# Mutating an antibody Fv against a bacterial coiled coil domain-containing protein

The target was a bacterial coiled coil domain-containing protein: MSDKELYRQKRQAQLDEWRAEVDKLKARASGASANTQLEMNKKIKSLESKIEEGKAKLSELSDASDDAWESLKDGVESAWDTLKSSVGDAAAKFKK

The starting Fv, numbered sequentially along each chain, was: VH: QVQLVQSGAEVKKPGASVKVSCKASGYGFTDYPIHWVRQAPGQGLEWMGRINPNDGDTKYAPRLQDRVTMTRDTSTSTVYMELSSLRSEDTAVYYCARETLFLPNSLEYWGQGTTVTVSS VL: DVVMTQSPLSLPVTLGQPASISCKSSQSLVDDNGFRYLNWFQQRPGQSPRRLIYEAHIRSSGVPDRFSGSGSGTDFTLKISRVEAEDVGVYYCMQDLQLPLTFGQGTRLEIK

Predicted complex (target, then binder):
Amino acid sequence: MSDKELYRQKRQAQLDEWRAEVDKLKARASGASANTQLEMNKKIKSLESKIEEGKAKLSELSDASDDAWESLKDGVESAWDTLKSSVGDAAAKFKK
Amino acid sequence: QVQLVQSGAEVKKPGASVKVSCKASGYGFTDYPIHWVRQAPGQGLEWMGRINPNDGDTKYAPRLQDRVTMTRDTSTSTVYMELSSLRSEDTAVYYCARETLFLPNSLEYWGQGTTVTVSS
Amino acid sequence: DVVMTQSPLSLPVTLGQPASISCKSSQSLVDDNGFRYLNWFQQRPGQSPRRLIYEAHIRSSGVPDRFSGSGSGTDFTLKISRVEAEDVGVYYCMQDLQLPLTFGQGTRLEIK
């Protein structure tokens, strides 16, 4: 398996896991109090937007030639750093 | 795919210690606390404690806190549960379980279980 | 500690018929945000527990829609609309409001 494909698979698995976690957060939001629901919905919308950005960056990398893909890694890494930070912030906000 | 794979069955004598391992894969190991839950034969489920693999922080059930130790090795994505001064009533299946990220303490994924038998 | 009490402890059911399991807590499991800290697990013979329901009413991924959870406060219910042979096992409720996590005694579901 090529270095590009190993990188892609690892990042795709992370996206899939974060997508699943956001889906659970969405389900939880529907039963929350009104003020909490509004706050959660803002976080969910932000997380979904960042997930879509990560998907787009990863798709661009996946479509690039073996020569070009490494120049796209920095964009993917930046998107992941932003997404990981946002996920951590959201998780910390609703801890008991 | 999230997986928790535990070490094999153990047979111990009273007074000994046992250390059960739980190797995690398919997710970011340090992002999620791991809990341990045991089940004596024909009995219900008893929570033993939780470890946060990020910093090694632990919380133990008060009934067990002077006999249980939980540790982790981030290089192998593995958590350990050690129970000392074993008694016959410690005979049980021991499970590790992972939390849901946005639902702390809700145990979504479980290991296959490790049977520990304590007998003379 | 939060005490969790299930009833019935034994539940024989005819295939295709509904089943209902009650779980009561010694204190409210609902917080100021409206979150309900109640989970349901299924343990098939010889297997690890599997989470069926979280947040009292939300099905975990891959759980059939014949399983539903309801309730609030201190009273919670798991329902199976039409029992199938694969549903044989022990069902546990668990509170995740505070540590230590505590479980109900279990309800053994059997086909009669």
């Amino acid at each position: 398996m090529s270095d590009k494909e190993l990188y892609r698979q690892k990042r795709q698995a992370q996206l899939d896991e974060w997508r699943a976690e956001v889906d659970k957060l969405k389900a939880r939001a529907s039963g929350a109090s009104a003020n909490t629901q509004l706050e959660m919905n803002k976080k969910i919308k932000s997380l979904e937007s960042k997930i879509e950005e990560g998907k787009a960056k990863l798709s661009e990398l996946s479509d690039a030639s073996d020569d070009a893909w490494e120049s796209l890694k920095d964009g993917v890494e930046s998107a992941w750093d932003t997404l990981k930070s946002s996920v951590g912030d959201a998780a910390a906000k609703f801890k008991k | 795919q999230v997986q928790l794979v535990q070490s094999g069955a153990e047979v111990k004598k009273p007074g000994a210690s046992v250390k059960v391992s739980c190797k995690a894969s398919g997710y970011g190991f340090t992002d999620y606390p791991i809990h341990w839950v045991r089940q004596a034969p024909g009995q219900g489920l008893e929570w033993m404690g939780r470890i946060n693999p990020n910093d090694g922080d632990t919380k133990y059930a008060p009934r067990l806190q002077d006999r249980v130790t939980m540790t982790r090795d981030t290089s192998t994505s593995t958590v350990y549960m050690e129970l000392s001064s074993l008694r016959s009533e410690d005979t049980a299946v021991y499970y590790c379980a992972r939390e849901t990220l946005f639902l702390p303490n809700s145990l979504e994924y479980w290991g296959q279980g490790t049977t520990v038998t304590v007998s003379s | 500690d939060v005490v969790m009490t299930q009833s019935p402890l034994s539940l024989p059911v005819t295939l295709g018929q509904p089943a209902s399991i009650s779980c009561k807590s010694s204190q409210s499991l609902v917080d100021d945000n409206g979150f309900r800290y109640l989970n349901w697990f299924q343990q098939r013979p010889g297997q690890s527990p599997r989470r069926l329901i979280y947040e009292a009413h939300i099905r975990s991924s891959g759980v059939p829609d014949r399983f539903s959870g309801s309730g609030s406060g201190t009273d919670f219910t798991l329902k199976i609309s039409r029992v199938e042979a694969e549903d044989v096992g022990v069902y546990y409720c668990m509170q995740d409001l505070q540590l230590p996590l505590t479980f109900g005694q279990g309800t053994r579901l059997e086909i009669k």

Every effect reported here rests on a computed assessment of a predicted interface, so neither structures nor outcomes were measured.

## L:L97I

Once L:L97I was introduced, the binder was predicted to hold the target as before. (H: and L: mark the binder's heavy and light chains; target residues have no prefix.) The leucine, in CDR-L3, only grazed K96 at the target's C-terminus, and isoleucine did the same. With so little contact, the branching of the side chain probably mattered little. The starting sequence remained the working design.

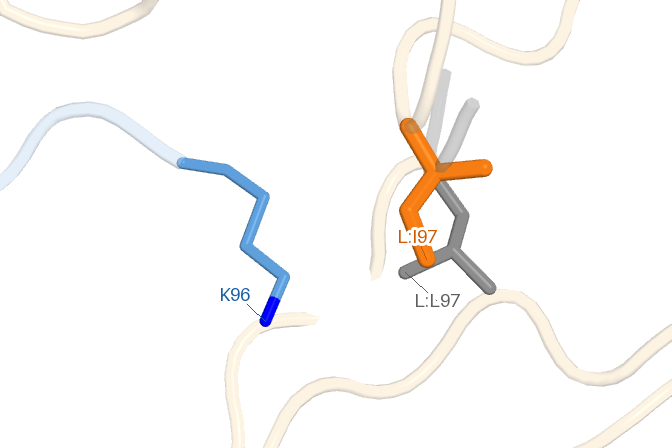
L:L97I beside target K96, with the old side chain in gray, the new one in orange and the target in blue. Dashes in these pictures mark polar contacts in a single prediction; a bond that most other predictions lack is treated as absent in the text.

## L:Y37R

With L:Y37R, the modelled binder appeared to bind just as tightly, and the mutation was not kept. The CDR-L1 tyrosine had rested against K96, whereas arginine hardly reached it, and nearby L:F35 lost its contact with T36. Neither contact seemed essential in this setting.

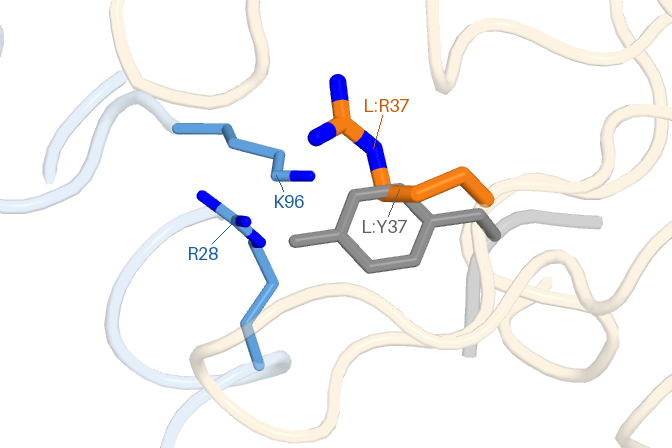
L:Y37R with target R28 and K96.

## H:F102R

The predicted verdict on H:F102R was that it destabilized binding. In CDR-H3, the phenylalanine had nestled against the helical residues E21, L25, A90 and A91, with a backbone hydrogen bond to R28. The mutant could not be placed reliably, so its contacts were unknown. A charged side chain plausibly suited this largely nonpolar patch less well than an aromatic ring, and phenylalanine stayed.

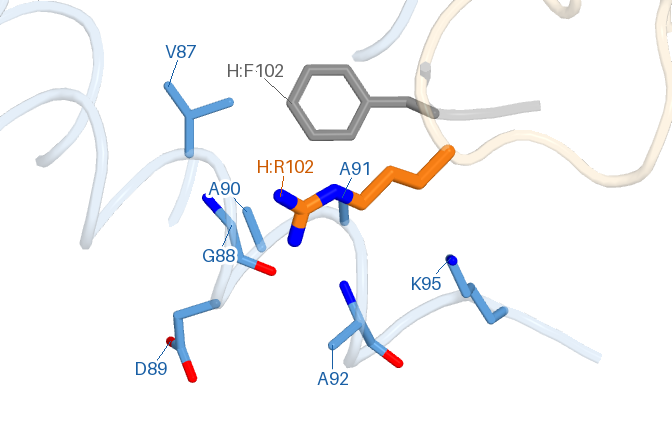
H:F102R laid onto the earlier design's pose, with target V87 through A92 and K95.

## H:D31E

Mutant H:D31E behaved in the prediction as an equivalent of the working design and was set aside. Either acid at this CDR-H1 position merely brushed K84, so the extra methylene bought no salt bridge. Elsewhere, L:Y37 gained a hydrogen bond to R28 while H:Y32 lost one to E21.

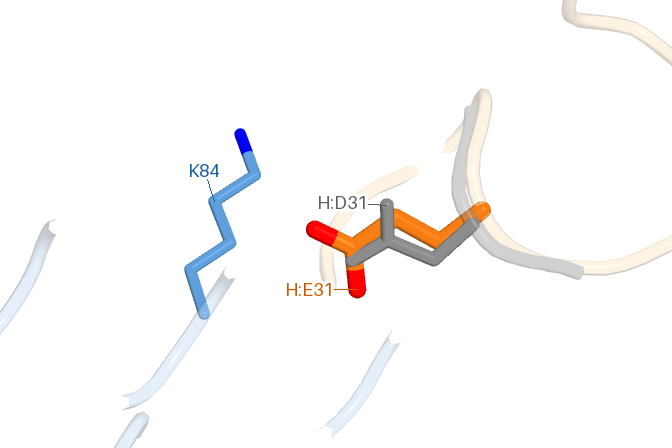
H:D31E with target K84.

## H:L103I

The binder with H:L103I was predicted to outbind the working design. Both leucine and isoleucine lay against R28 from this CDR-H3 position, so the contacts did not explain the gain. Isoleucine branches closer to the backbone and may have steadied the loop. The mutation was carried forward.

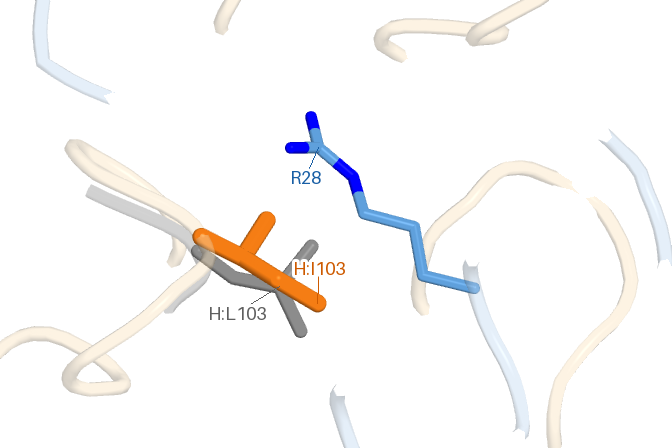
H:L103I with target R28.

## L:F35Y

Once L:F35Y was in place, the binder was expected to bind far more loosely. The CDR-L1 phenylalanine had sat among R28, A32, T36 and M40, and the mutant yielded no trustworthy pose. Tyrosine adds only a hydroxyl, which suggests that the site lacked either room or a hydrogen-bonding partner for it. Phenylalanine was retained.

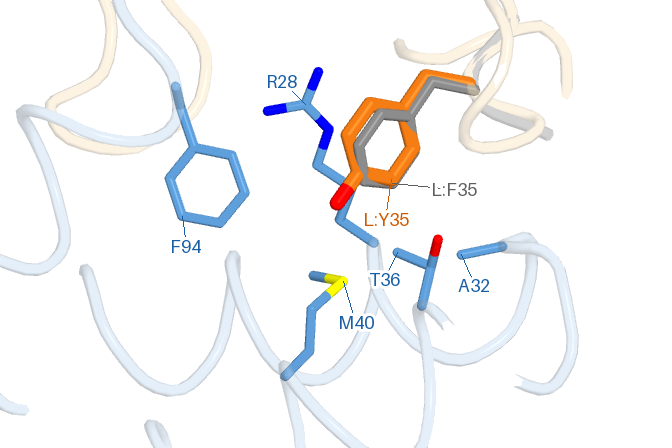
L:F35Y with target R28, A32, T36, M40 and F94.

## L:E55D

With L:E55D, predicted binding appeared about as tight as before. The shorter acid in CDR-L2 preserved both the packing and the salt bridge with R28, suggesting that charge mattered more than reach. L:I58 also came against R28, while H:L101 lost contact with A91 and H:P104 with K95. The working design kept its glutamate.

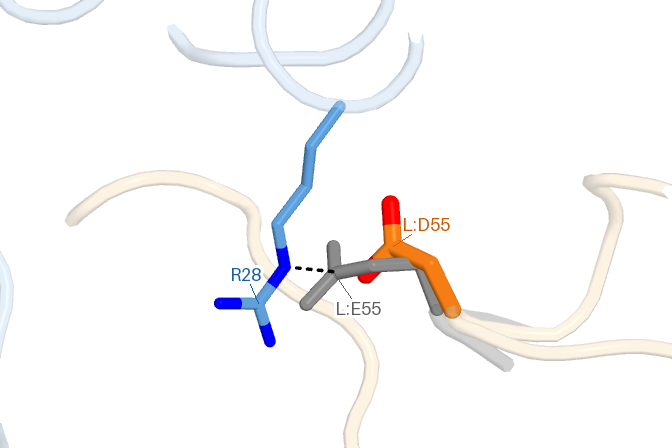
L:E55D with target R28.

## L:D96T

For L:D96T, the computed verdict was a large stabilization of binding. Neither aspartate nor threonine at this CDR-L3 position touched the target consistently, and the contact gained lay elsewhere, between H:I103 and K24. That hardly explained so large an effect. Removing a charge may have helped the neighbouring loops settle, though this was only an inference. L:D96T joined H:L103I in the working design.

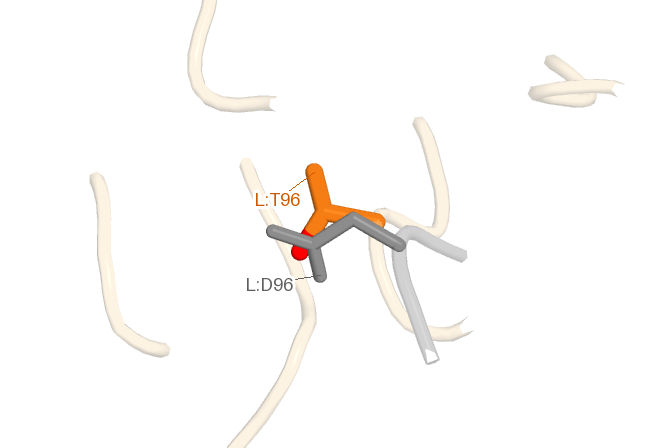
L:D96T, with no target residue near enough to be drawn.

## L:N33D

Mutant L:N33D was modelled as a binder equivalent to the working design. Like the CDR-L1 asparagine, aspartate made a backbone-to-backbone hydrogen bond with S33 and both touched and hydrogen-bonded to T36. It also formed a salt bridge with K96. Elsewhere, H:V2 met E17, H:F102 met L47 and H:L101 gained a backbone hydrogen bond to K95, while H:Y32 lost its bond to E17.

The added contacts brought no net benefit, perhaps because a salt bridge often barely repays the cost of stripping water from its charges. The mutation was not kept.

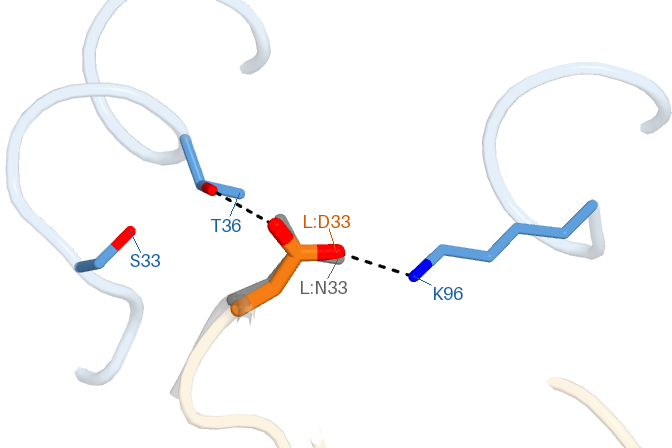
L:N33D with target S33, T36 and K96.

## L:Y37V

The binder with L:Y37V fell far short of the working design in predicted binding. By now the tyrosine only skimmed R28, and valine made no lasting target contact. H:I103 lost its contact with K24, while H:P104 gained one with F94. Since arginine had been tolerated here in the starting design, a long side chain may have been supporting the surrounding loops in a way that short, branched valine could not. Tyrosine stayed.

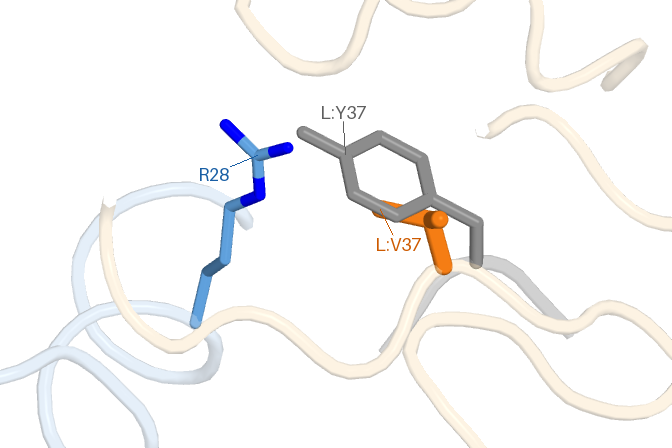
L:Y37V with target R28.

## H:I103D

Once H:I103D was made, the binder was predicted to hold the target much more loosely. Isoleucine had leaned on both K24 and R28; aspartate kept only R28, though it formed a salt bridge there. Among other shifts, L:E55 stopped packing against R28, H:Y32 lost its hydrogen bond to E17, and H:E108 came close to the like-charged E17.

Lysine and arginine have long hydrocarbon stems, and this position seemed better used to cover them than to bring another acid to R28. Isoleucine was retained.

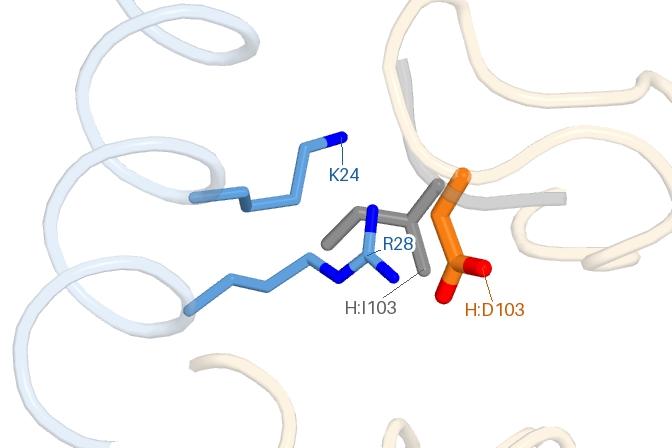
H:I103D with target K24 and R28.

## H:R98Y

With H:R98Y, the modelled binder appeared to bind far less tightly. The arginine at the base of CDR-H3 had formed a salt bridge with E21, despite lying near the positive K24. Tyrosine had no stable contact with the target, and H:E108 no longer packed against K24. New contacts of H:Y27 with A13 and H:P104 with R28 apparently could not replace the charge pairing, so arginine stayed.

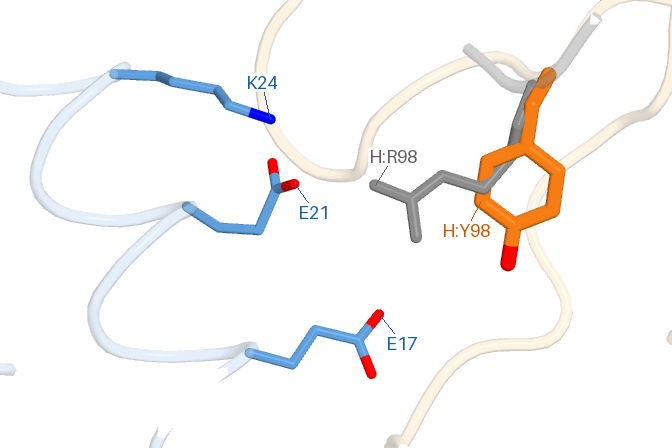
H:R98Y with target E17, E21 and K24.

## L:F35W

The prediction for L:F35W was that it destabilized binding, and it was dropped. Tryptophan kept the contacts with R28, A32 and M40 but lost T36, and H:Y32 lost its hydrogen bond to E17. Together with the tyrosine mutant, this pointed to a site that preferred a compact, wholly nonpolar ring.

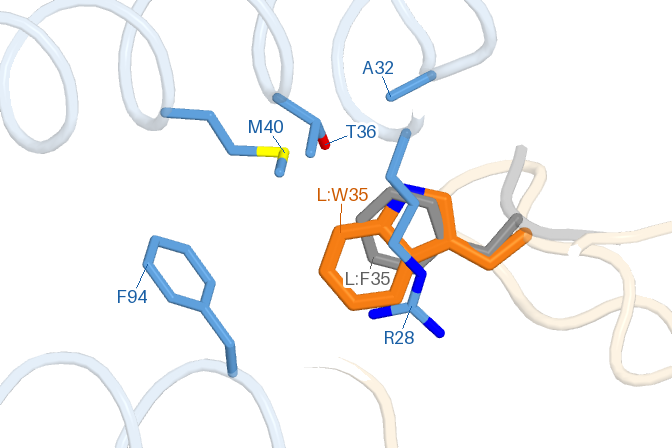
L:F35W with target R28, A32, T36, M40 and F94.

## H:P104A

Mutant H:P104A behaved as an improved binder in the prediction. The CDR-H3 proline had touched K95. Alanine touched both K95 and K96 and made a backbone-to-backbone hydrogen bond with K96, which also came against L:F35. Proline restricts the backbone and has no amide hydrogen, so replacing it plausibly let the loop pair with the target's tail. The mutation was carried forward.

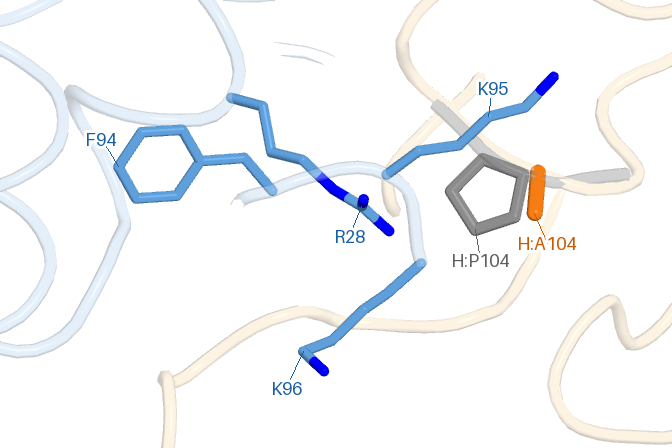
H:P104A with target R28, F94, K95 and K96.

## L:N33D on the H:P104A background

The binder with L:N33D was now predicted to underperform the working design by a wide margin. Aspartate packed against K96 and formed a salt bridge with it, but this time gave up the asparagine's contacts with S33 and T36. Further salt bridges, from L:D31 to K96 and H:R98 to E17, did not compensate, nor did separating H:D31 from the like-charged E17.

Only H:P104A distinguished this mutant from the earlier, neutral L:N33D. By engaging K96, it may have positioned that lysine to draw the aspartate away from its former partners. Asparagine was retained.

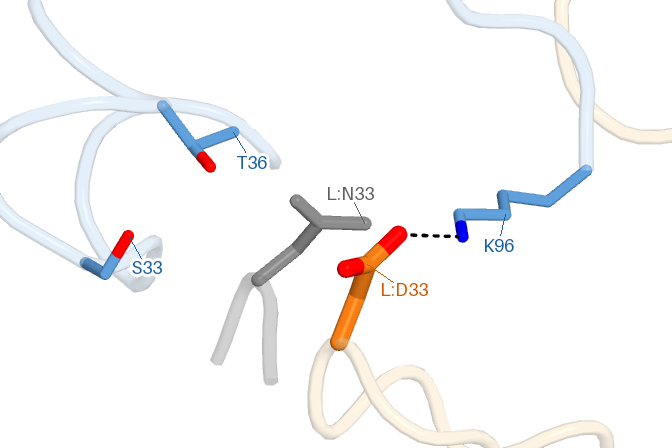
L:N33D with target S33, T36 and K96.

## The final design

The best design carried H:L103I+H:P104A+L:D96T. It was predicted to bind far better than the starting Fv, with a confidently modelled interface.

Its sequence was: VH: QVQLVQSGAEVKKPGASVKVSCKASGYGFTDYPIHWVRQAPGQGLEWMGRINPNDGDTKYAPRLQDRVTMTRDTSTSTVYMELSSLRSEDTAVYYCARETLFIANSLEYWGQGTTVTVSS VL: DVVMTQSPLSLPVTLGQPASISCKSSQSLVDDNGFRYLNWFQQRPGQSPRRLIYEAHIRSSGVPDRFSGSGSGTDFTLKISRVEAEDVGVYYCMQTLQLPLTFGQGTRLEIK

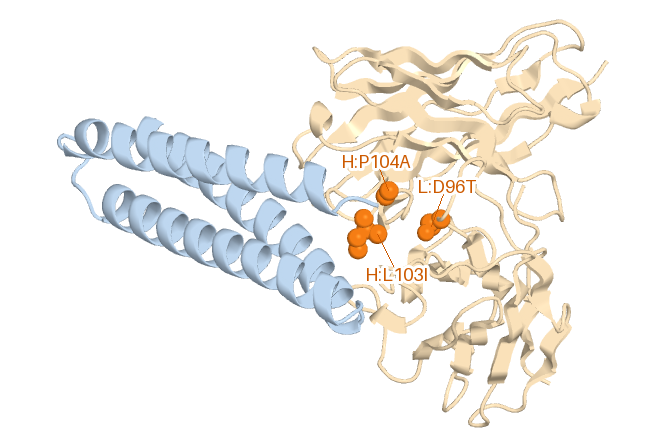
The whole final complex, with the target in pale blue, the binder in pale orange and the side chains of H:L103I+H:P104A+L:D96T as orange spheres.

## What this target wants from a binder

The predictions favored a hydrophobic CDR-H3 against the target's helices: H:L101 and H:F102 on the patch around E21, L25, V87, A90 and A91, and isoleucine at H:103 against K24 and R28. Alanine was preferred to proline at H:104, where the backbone could bond to K96. Complementary charges flanked this core, with H:R98 paired to E21, H:E108 to K24, H:E99 to K95 and either acid at L:55 to R28.

In the light chain, they favored phenylalanine at L:35 against R28, A32, T36 and M40, and asparagine at L:33 to hold S33 and T36. Positions with little direct contact also mattered, with a long side chain preferred at L:37 and threonine over aspartate at L:96.

They argued against arginine at H:102, aspartate at H:103, tyrosine at H:98, larger or more polar rings at L:35, valine at L:37, and aspartate at L:33 alongside H:A104. New salt bridges were not favored when they came at the expense of existing packing and hydrogen bonds.